A protein surface that mixes charged and nonpolar groups poses two problems at once: a binder must cover the nonpolar atoms, and it must leave the neighbouring charges either paired or in water. The site considered here, on GTP cyclohydrolase III from Candidatus Hadarchaeia, was of this kind. It comprised a helix bearing methionines and a valine among glutamates and arginines, with a lysine-bearing loop alongside.

Target sequence, possibly one domain of the protein: MRKIQITVIQVDCYGPWTVTPSPKPESELQILQSRLYADLQEKFSSLGGLVFQARQDNMLAISNGLTMEDHRRIQMEIVERFPVTVSMGVGCAEKPYDAQVAATLALQSTGSSRNPDRKSKLAGTTVVPPDEDWVEIVHMDVNHSTLLTDTKPIYETQLLINEILTFLMKRMLRHGGMVFYMGGDNFMAVSNGIDEKVLIEILKDLKLELGVEMKAGLGKARRAANAAKLASQALHEIRSGKSRTNIIVKCED

Starting minibinder, 86 residues: MSEEEKKAIQELMESILRLAFAVKNNFPGKEGKEIFLEILEVALDVMIYLLELVESEEEKAEIRKAVRKAVDKVYAEDDEYKRRRS

A model of the two together, with the target as the first chain:
């Protein structure tokens, strides 16, 4: 039975650093958070994973193909390089949201992020056997985005991007998917088990409600890195005019 | 920190990690994998504890360097062990 593996990554004991009255300067916190995200992305992607920002102290990774040993090694490397530690929960399910819930519950079993004794904890389960590993990713962008970005003040474009993101997040969640903003006018969804017909309906509703037309490439593979690559290739084929549809699907052999 | 103290830290971490891989390599079943992961957690806890014992960023950097040397060395030894058995 095909399954997605999600790792929830949470910075340990981070709350007191950020709120009051002698926290680190905001610029220092932003630098730390950005460097941590970049380092985790490098480490997960070197093993075929893909990391998304959820909140600045919380990240989600598609981690199919990574073992529990791989996660421990990443945790060691974080302690070697950063003044913070991260705890991780690993969950698996057919649907991305359910895998994320399982990962969250695994993480919570190690204690609260406020607990000073929770440092580099790891809990959960990986996909076994390996032939059950499966990742489906949708890469989406806005049609005619140059008109949006070139004719509006930057903040107004940002507001529209956030409206699109919220719409997509809510609609995909009904079907167990999760959506992330990727920069510019690009969005990526973790979409295991979501039918192409559902994607078409969501994009049609987006056009009706927000006046925004989008195109989508769907990539399917055993690893997040490959699924994302296939999704982007599929999207590129739409852009080149090789297909008159707004959705193309590519599967790893 | 003295050179002796840095070497002791490196040797401690090497010993813990070698024990972990000895378990992994000689007890490949489910129980052995679980014990392997527990020993790796001990190694990580020791590293965190050592970093909490010192206040200076210079001493923390020295500890991190010693631990990284140990990690790199033992993982290289394990890679070579596996290569010989394949």
């Amino acid at each position: 039975m095909r399954k997605i593996q999600i790792t929830v990554i949470q910075v340990d004991c981070y709350g007191p650093w950020t709120v009051t009255p002698s926290p680190k300067p905001e610029s220092e916190l932003q630098i730390l958070q950005s460097r941590l995200y970049a380092d985790l992305q490098e480490k997960f992607s070197s093993l075929g994973g893909l990391v998304f920002q959820a909140r600045q102290d919380n990240m989600l990774a598609i981690s199919n193909g990574l073992t529990m040993e791989d996660h421990r090694r990443i945790q060691m490397e974080i302690v070697e390089r950063f003044p913070v530690t991260v705890s991780m929960g690993v969950g698996c399910a057919e649907k991305p949201y359910d895998a994320q819930v399982a990962a969250t519950l695994a993480l919570q079993s190690t204690g609260s992020s406020r607990n000073p004794d929770r440092k580099s904890k790891l809990a959960g389960t990986t996909v076994v056997p390996p032939d059950e590993d499966w990742v489906e990713i949708v890469h989406m962008d806005v049609n005619h985005s140059t008109l949006l970005t070139d004719t509006k003040p930057i903040y107004e474009t940002q507001l529209l991007i956030n409206e699109i993101l919220t719409f997509l997040m809510k609609r995909m969640l009904r079907h167990g998917g999760m959506v992330f903003y990727m920069g510019g006018d690009n969005f990526m969804a973790v979409s295991n088990g979501i039918d192409e017909k559902v994607l078409i309906e969501i994009l049609k509703d987006l056009k009706l409600e927000l006046g925004v037309e989008m195109k989508a490439g769907l990539g399917k593979a055993r690893r997040a890195a490959n699924a994302a690559k296939l999704a982007s290739q599929a999207l590129h084929e739409i852009r080149s005019g090789k297909s008159r549809t707004n959705i193309i699907v590519k599967c790893e052999d | 920190m003295s050179e002796e103290e840095k070497k002791a830290i490196q040797e401690l971490m090497e010993s813990i990690l070698r024990l972990a891989f000895a378990v992994k390599n000689n007890f490949p079943g489910k129980e052995g994998k679980e014990i392997f992961l527990e020993i790796l957690e001990v190694a990580l806890d020791v590293m965190i504890y050592l970093l909490e014992l010192v206040e200076s960023e210079e001493e923390k950097a020295e500890i991190r360097k010693a631990v990284r040397k140990a990690v790199d060395k033992v993982y290289a030894e394990d890679d070579e062990y596996k290569r010989r058995r394949s």

All structures and effects on binding described here were computed, and however reasonable they seem, none was measured.

The binder's second helix laid a row of nonpolar side chains along the target helix, while its Glu41 and Glu52 paired with positive charges on the target. The first and third helices added contacts on the flanks. Each variant was made from the best design so far, called the template, and compared with it.

The substitution L40P greatly weakened the modelled interaction. Leu40, in the binder's second helix, had rested against target Met76, whereas the proline variant could not be placed reliably on the target. Proline lacks the amide hydrogen needed for helical hydrogen bonding, so it probably disturbed the helix as well as removing a nonpolar contact.

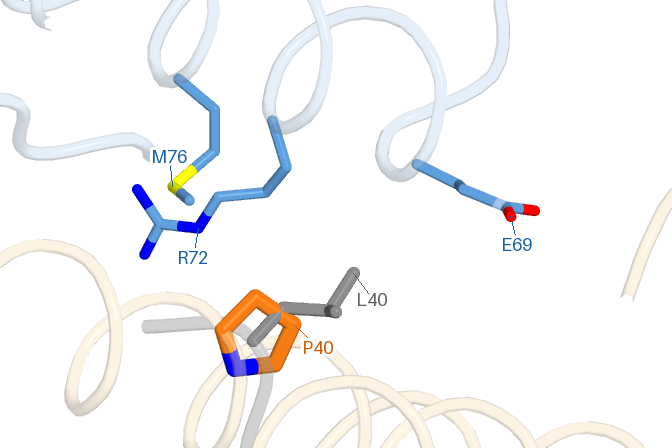
The L40P substitution, with the old side chain in gray, the new one in orange, and target Glu69, Arg72 and Met76 in blue. Throughout, dashed lines are the polar contacts of just the one model drawn; some don't hold up in repeat predictions, and the text doesn't count them.

R64G gave a much poorer predicted binder. From the third helix, Arg64 had lain against target Glu80 and hydrogen-bonded to the backbone of target Val79, Glu80 and Phe82. With glycine, no dependable binding geometry emerged. The loss of these bonds was a likely cause, although glycine's low helix propensity may have contributed.

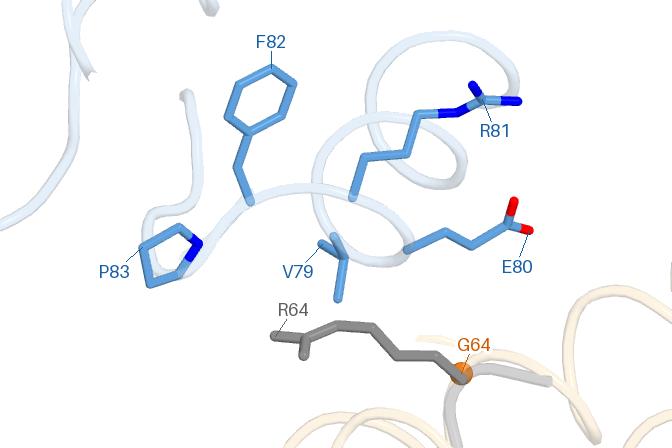
R64G superimposed on the template's pose, with target residues Val79 through Pro83.

M47Y was predicted to be beneficial. Met47, in the second helix, had touched target Val79 and Glu80, and the tyrosine instead met Met76 and Val79. Its broad ring may have covered this nonpolar pair more effectively. Elsewhere, binder Asp45 gained a salt bridge to target Lys121, and binder Leu44 lost contact with Val79. This variant became the template.

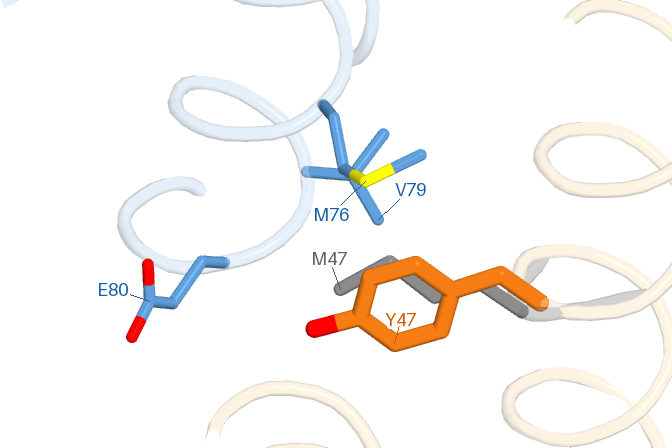
M47Y beside target Met76, Val79 and Glu80.

E41W was expected to reduce affinity sharply. Glu41, in the second helix, had leaned on target Arg72 and formed salt bridges with both Arg72 and Lys121. The variant had no well-defined bound position, which suggested that a bulky, neutral ring could not stand in for a carboxylate between positive charges.

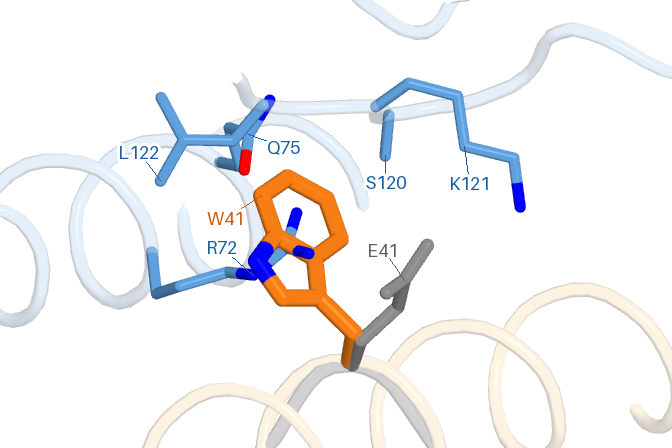
E41W overlaid on the template's pose, with target residues including Arg72 and Lys121.

Combining L40G with R64Y made the modelled interaction far weaker. In the current template, binder Leu40 lay against target Arg72, and binder Arg64 bonded to the backbone of target Val79 and Glu80. The variant yielded no trustworthy complex. Glycine removed a packing surface and tyrosine replaced a flexible cation with a rigid ring, but their effects could not be separated.

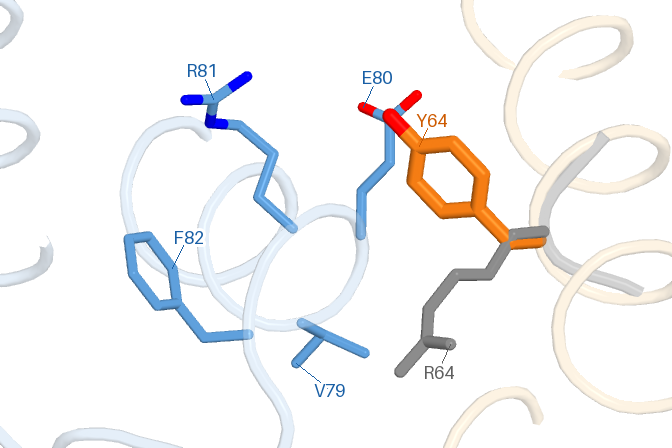
R64Y placed on the template's pose, near target Val79, Glu80, Arg81 and Phe82.

E52D was predicted to be neutral. Glu52, in the second helix, had formed a salt bridge with target Lys119, and aspartate preserved it. The flexible lysine could presumably accommodate a partner shorter by one methylene group. The template kept its glutamate.

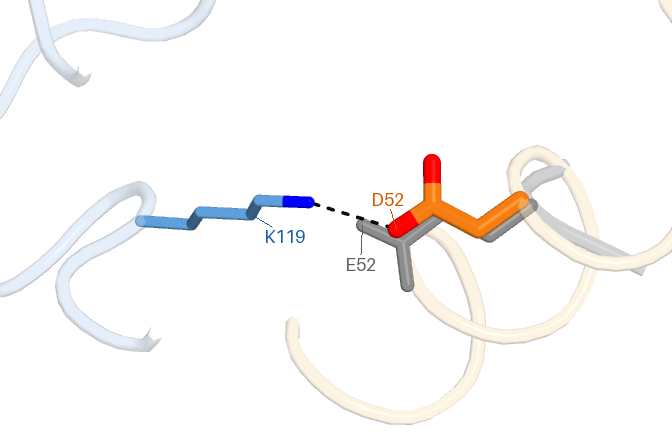
E52D and target Lys119.

The variant carrying I48M and R64W was a far poorer predicted binder. Ile48 of the second helix had contacted target Val79 and Lys119, and binder Arg64 had bonded to the target backbone. After the substitutions, the binder's placement was uncertain. The earlier glycine result made the loss of arginine a plausible cause, but the methionine could not be excluded.

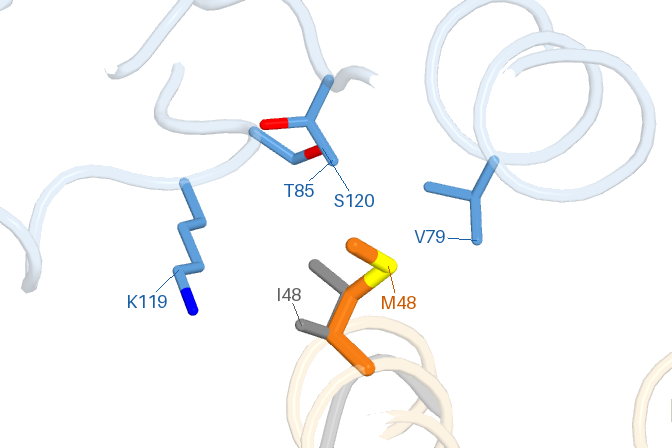
I48M superimposed on the template's pose, with target Val79, Thr85, Lys119 and Ser120.

Together, K24E and E52D were expected to reduce affinity. Lys24, in the first helix, had paired with target Glu69, and the substitution put two negative charges close together instead. Binder Asp52 still paired with target Lys119. Because E52D alone had been neutral, the charge reversal was the likely source of the penalty.

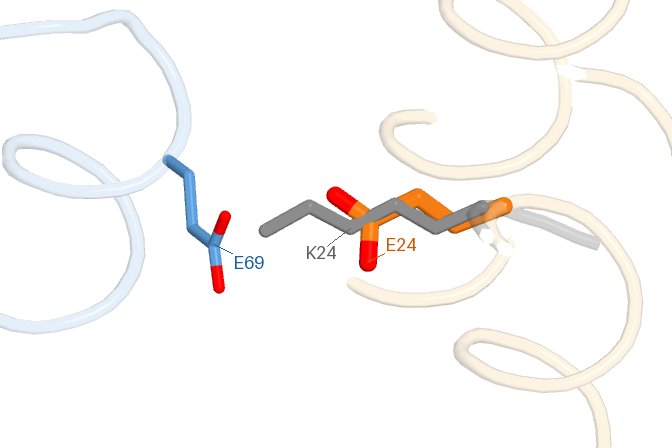
K24E and target Glu69.

E41I with R64P was predicted to be strongly deleterious. Isoleucine could not reproduce the salt bridges from binder Glu41 to target Arg72 and Lys121. Proline could not donate the hydrogen bonds of binder Arg64 and may also have distorted the third helix. No convincing bound arrangement was found, and either substitution might have been sufficient to cause this.

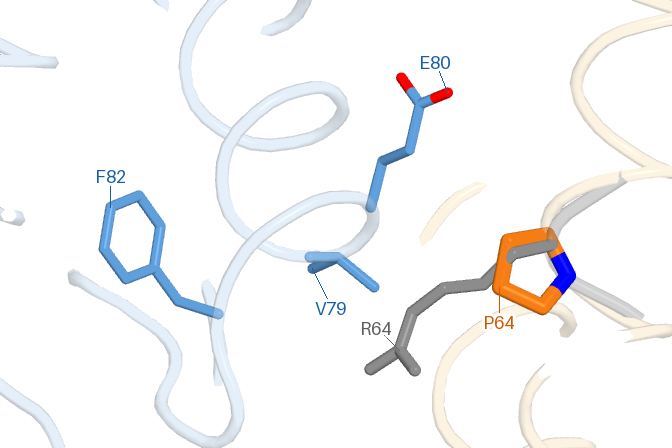
R64P overlaid on the template's pose, with target Val79, Glu80 and Phe82.

The modelled interaction became weaker with L44F and R64K. Leu44, in the middle of the second helix, had sat among target Gln75, Met76 and Ser120, and phenylalanine kept these neighbours while adding Val79. Binder Lys64 still touched target Glu80 but lacked arginine's hydrogen bonds to the backbone. Either the larger ring or the missing bonds could have been responsible, and this pair alone could not distinguish them.

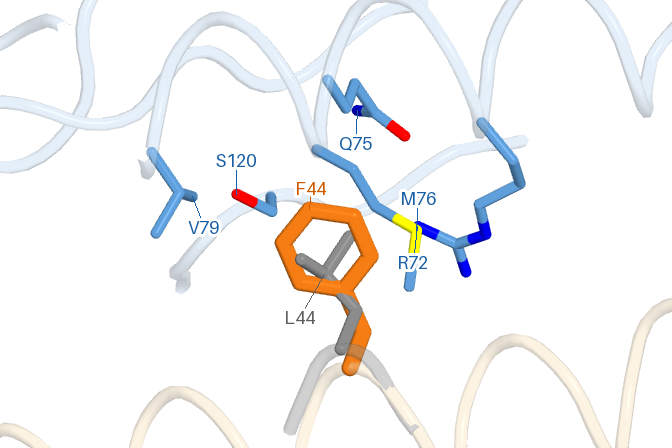
L44F among target Arg72, Gln75, Met76, Val79 and Ser120.

L40D and E52W together produced a much poorer predicted binder, with no settled position on the target. Aspartate removed the hydrocarbon surface that binder Leu40 had offered target Arg72, while tryptophan gave up the salt bridge from binder Glu52 to target Lys119. Any attraction between the new aspartate and Arg72 was apparently insufficient to compensate.

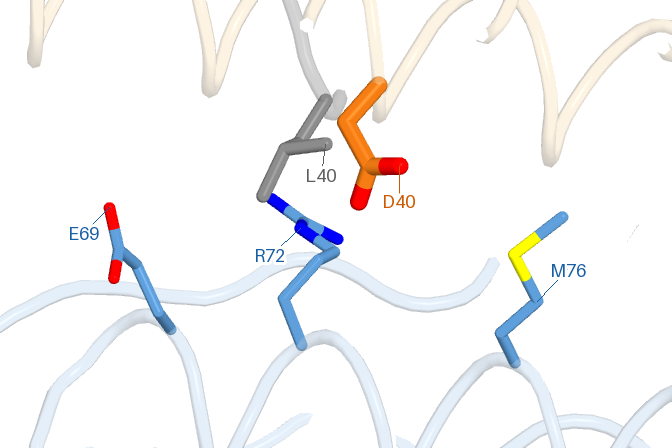
L40D with target Glu69, Arg72 and Met76.

For L40Q with V71F, a large loss of affinity was expected. Binder Leu40 had rested on target Arg72, whereas Val71 in the third helix had only grazed target Met76. The variant's complex was too uncertain to interpret. A polar amide may have suited position 40 poorly, or the added ring may have crowded position 71.

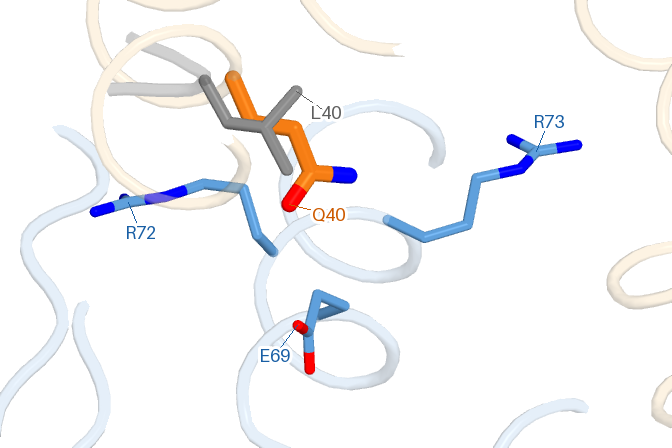
L40Q with target Glu69, Arg72 and Arg73.

L44F on its own was predicted to be highly deleterious. Leucine had fitted against target Gln75, Met76 and Ser120, but with phenylalanine the binder had no reliable placement. The space between the target's helix and loop may have been ill suited to a rigid ring. Since the same substitution had done less harm alongside R64K, the lysine now seemed unlikely to have caused that earlier loss.

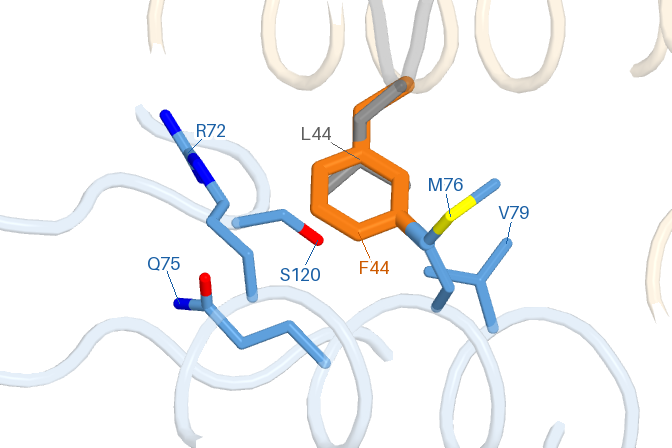
L44F as a single substitution, with target Arg72, Gln75, Met76, Val79 and Ser120.

R64K on its own strengthened the modelled interaction. Arginine had hydrogen-bonded to the backbone of target Val79 and Glu80, while lysine retained the bond to Glu80 and continued to lie against that residue. The contacts therefore did not explain the gain, although lysine did preserve a long side chain with a positive charge. The new template carried M47Y and R64K.

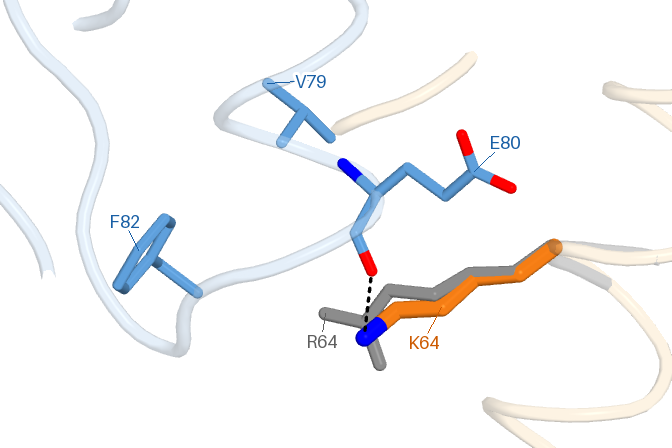
R64K beside target Val79, Glu80 and Phe82.

K64N was expected to reduce affinity severely. Binder Lys64 had reached along target Glu80 and bonded to its backbone, but the asparagine variant gave no credible complex. Asparagine can also donate hydrogen bonds, so that ability alone seemed insufficient. The position appeared to need the reach or the charge shared by lysine and arginine, and perhaps both.

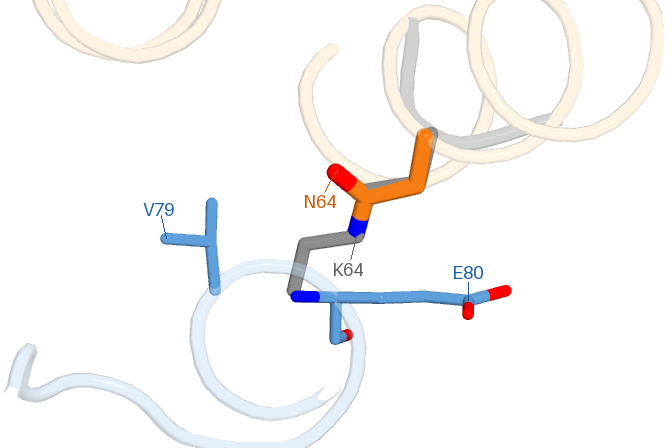
K64N placed on the template's pose, with target Val79 and Glu80.

F36A with D78Y gave a better predicted binder. Phe36, in the second helix, had touched target Glu69, whereas alanine made no persistent contact. Position 78, in the third helix, had no lasting contact with the target before or after. Elsewhere, binder Leu17 now met target Met76, and binder Lys24 and Leu40 settled against Glu69. In exchange, binder Asp45, Tyr47 and Ile48 lost their contacts with target Lys121, Met76 and Thr85, respectively. The binder may have shifted into a more favorable seat, but neither substitution could be credited individually. Both entered the template.

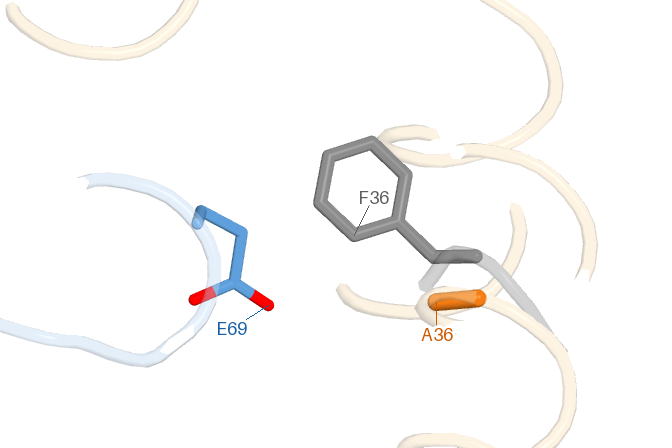
F36A and target Glu69.

E38R left the modelled interaction essentially unchanged. Although position 38 belonged to the binder's second helix, neither glutamate nor arginine engaged the target consistently there, which probably explained why a charge reversal was tolerated. The substitution was not retained.

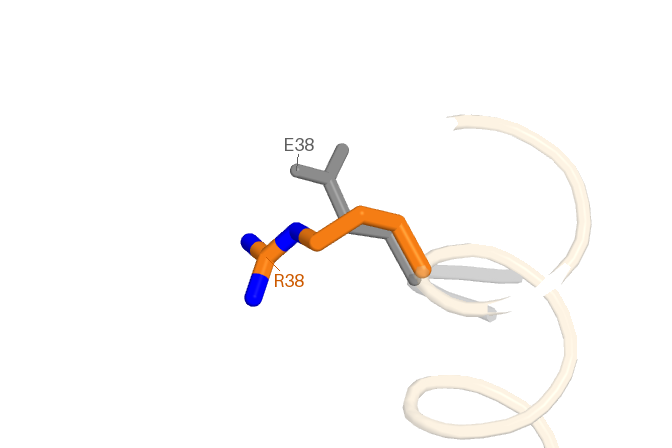
E38R, with no target residue near enough to be shown.

L44E was predicted to be very deleterious. Binder Leu44 had nestled among target Arg72, Gln75, Met76 and Ser120, and with glutamate no clear binding mode remained. The cost of stripping water from a carboxylate probably outweighed any attraction to Arg72. Taken with L44F, this suggested that the position was sensitive to both polarity and shape.

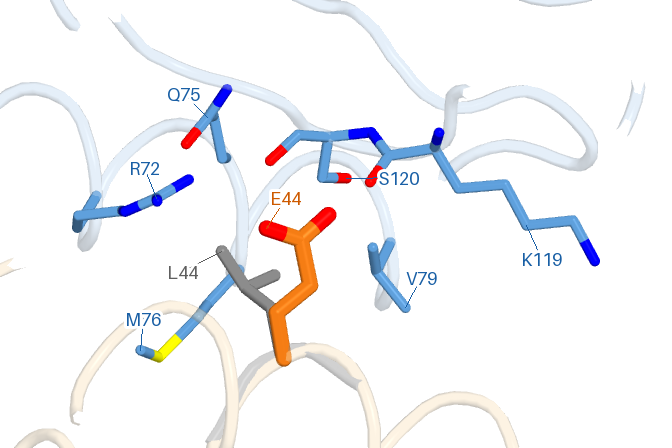
L44E superimposed on the template's pose, with target residues including Arg72, Gln75, Met76 and Ser120.

The best design overall carried F36A, M47Y, R64K and D78Y. It was a far better predicted binder than the starting design, and its interface was modelled with confidence.

Final sequence: MSEEEKKAIQELMESILRLAFAVKNNFPGKEGKEIALEILEVALDVYIYLLELVESEEEKAEIKKAVRKAVDKVYAEYDEYKRRRS

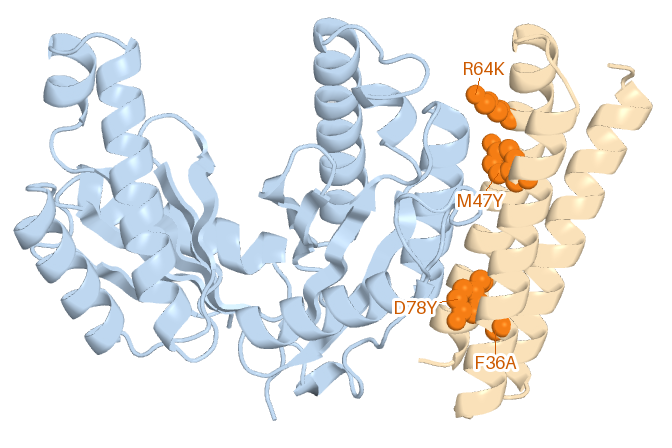
The final complex, with the target in pale blue, the binder in pale orange, and side chains that differ from the start as orange spheres.

The predictions favored a nonpolar strip on the binder's second helix: Leu40 against target Glu69 and Arg72, Leu44 between target Met76 and Ser120, and Tyr47 and Ile48 over target Val79. Tyrosine was preferred to methionine at position 47, and leucine to phenylalanine or glutamate at position 44. The case for Leu40 rested on proline and on paired substitutions, and that for Ile48 on a single pair, so both were less firm.

Around this strip, the predictions favored complementary charges: binder Lys24 for target Glu69, binder Glu41 for target Arg72 and Lys121, and either acidic residue at binder position 52 for target Lys119. Binder position 64 called for a long, positive side chain able to reach the backbone of target Glu80, with lysine preferred to arginine. Binder Ala36 and Tyr78 were favored as a pair, despite making no steady contact with the target. The changes to avoid, by these predictions, were proline in the contacting helices, polar groups in the nonpolar strip, bulky rings at positions 41 and 44, an acid at position 24, and short or uncharged residues at position 64.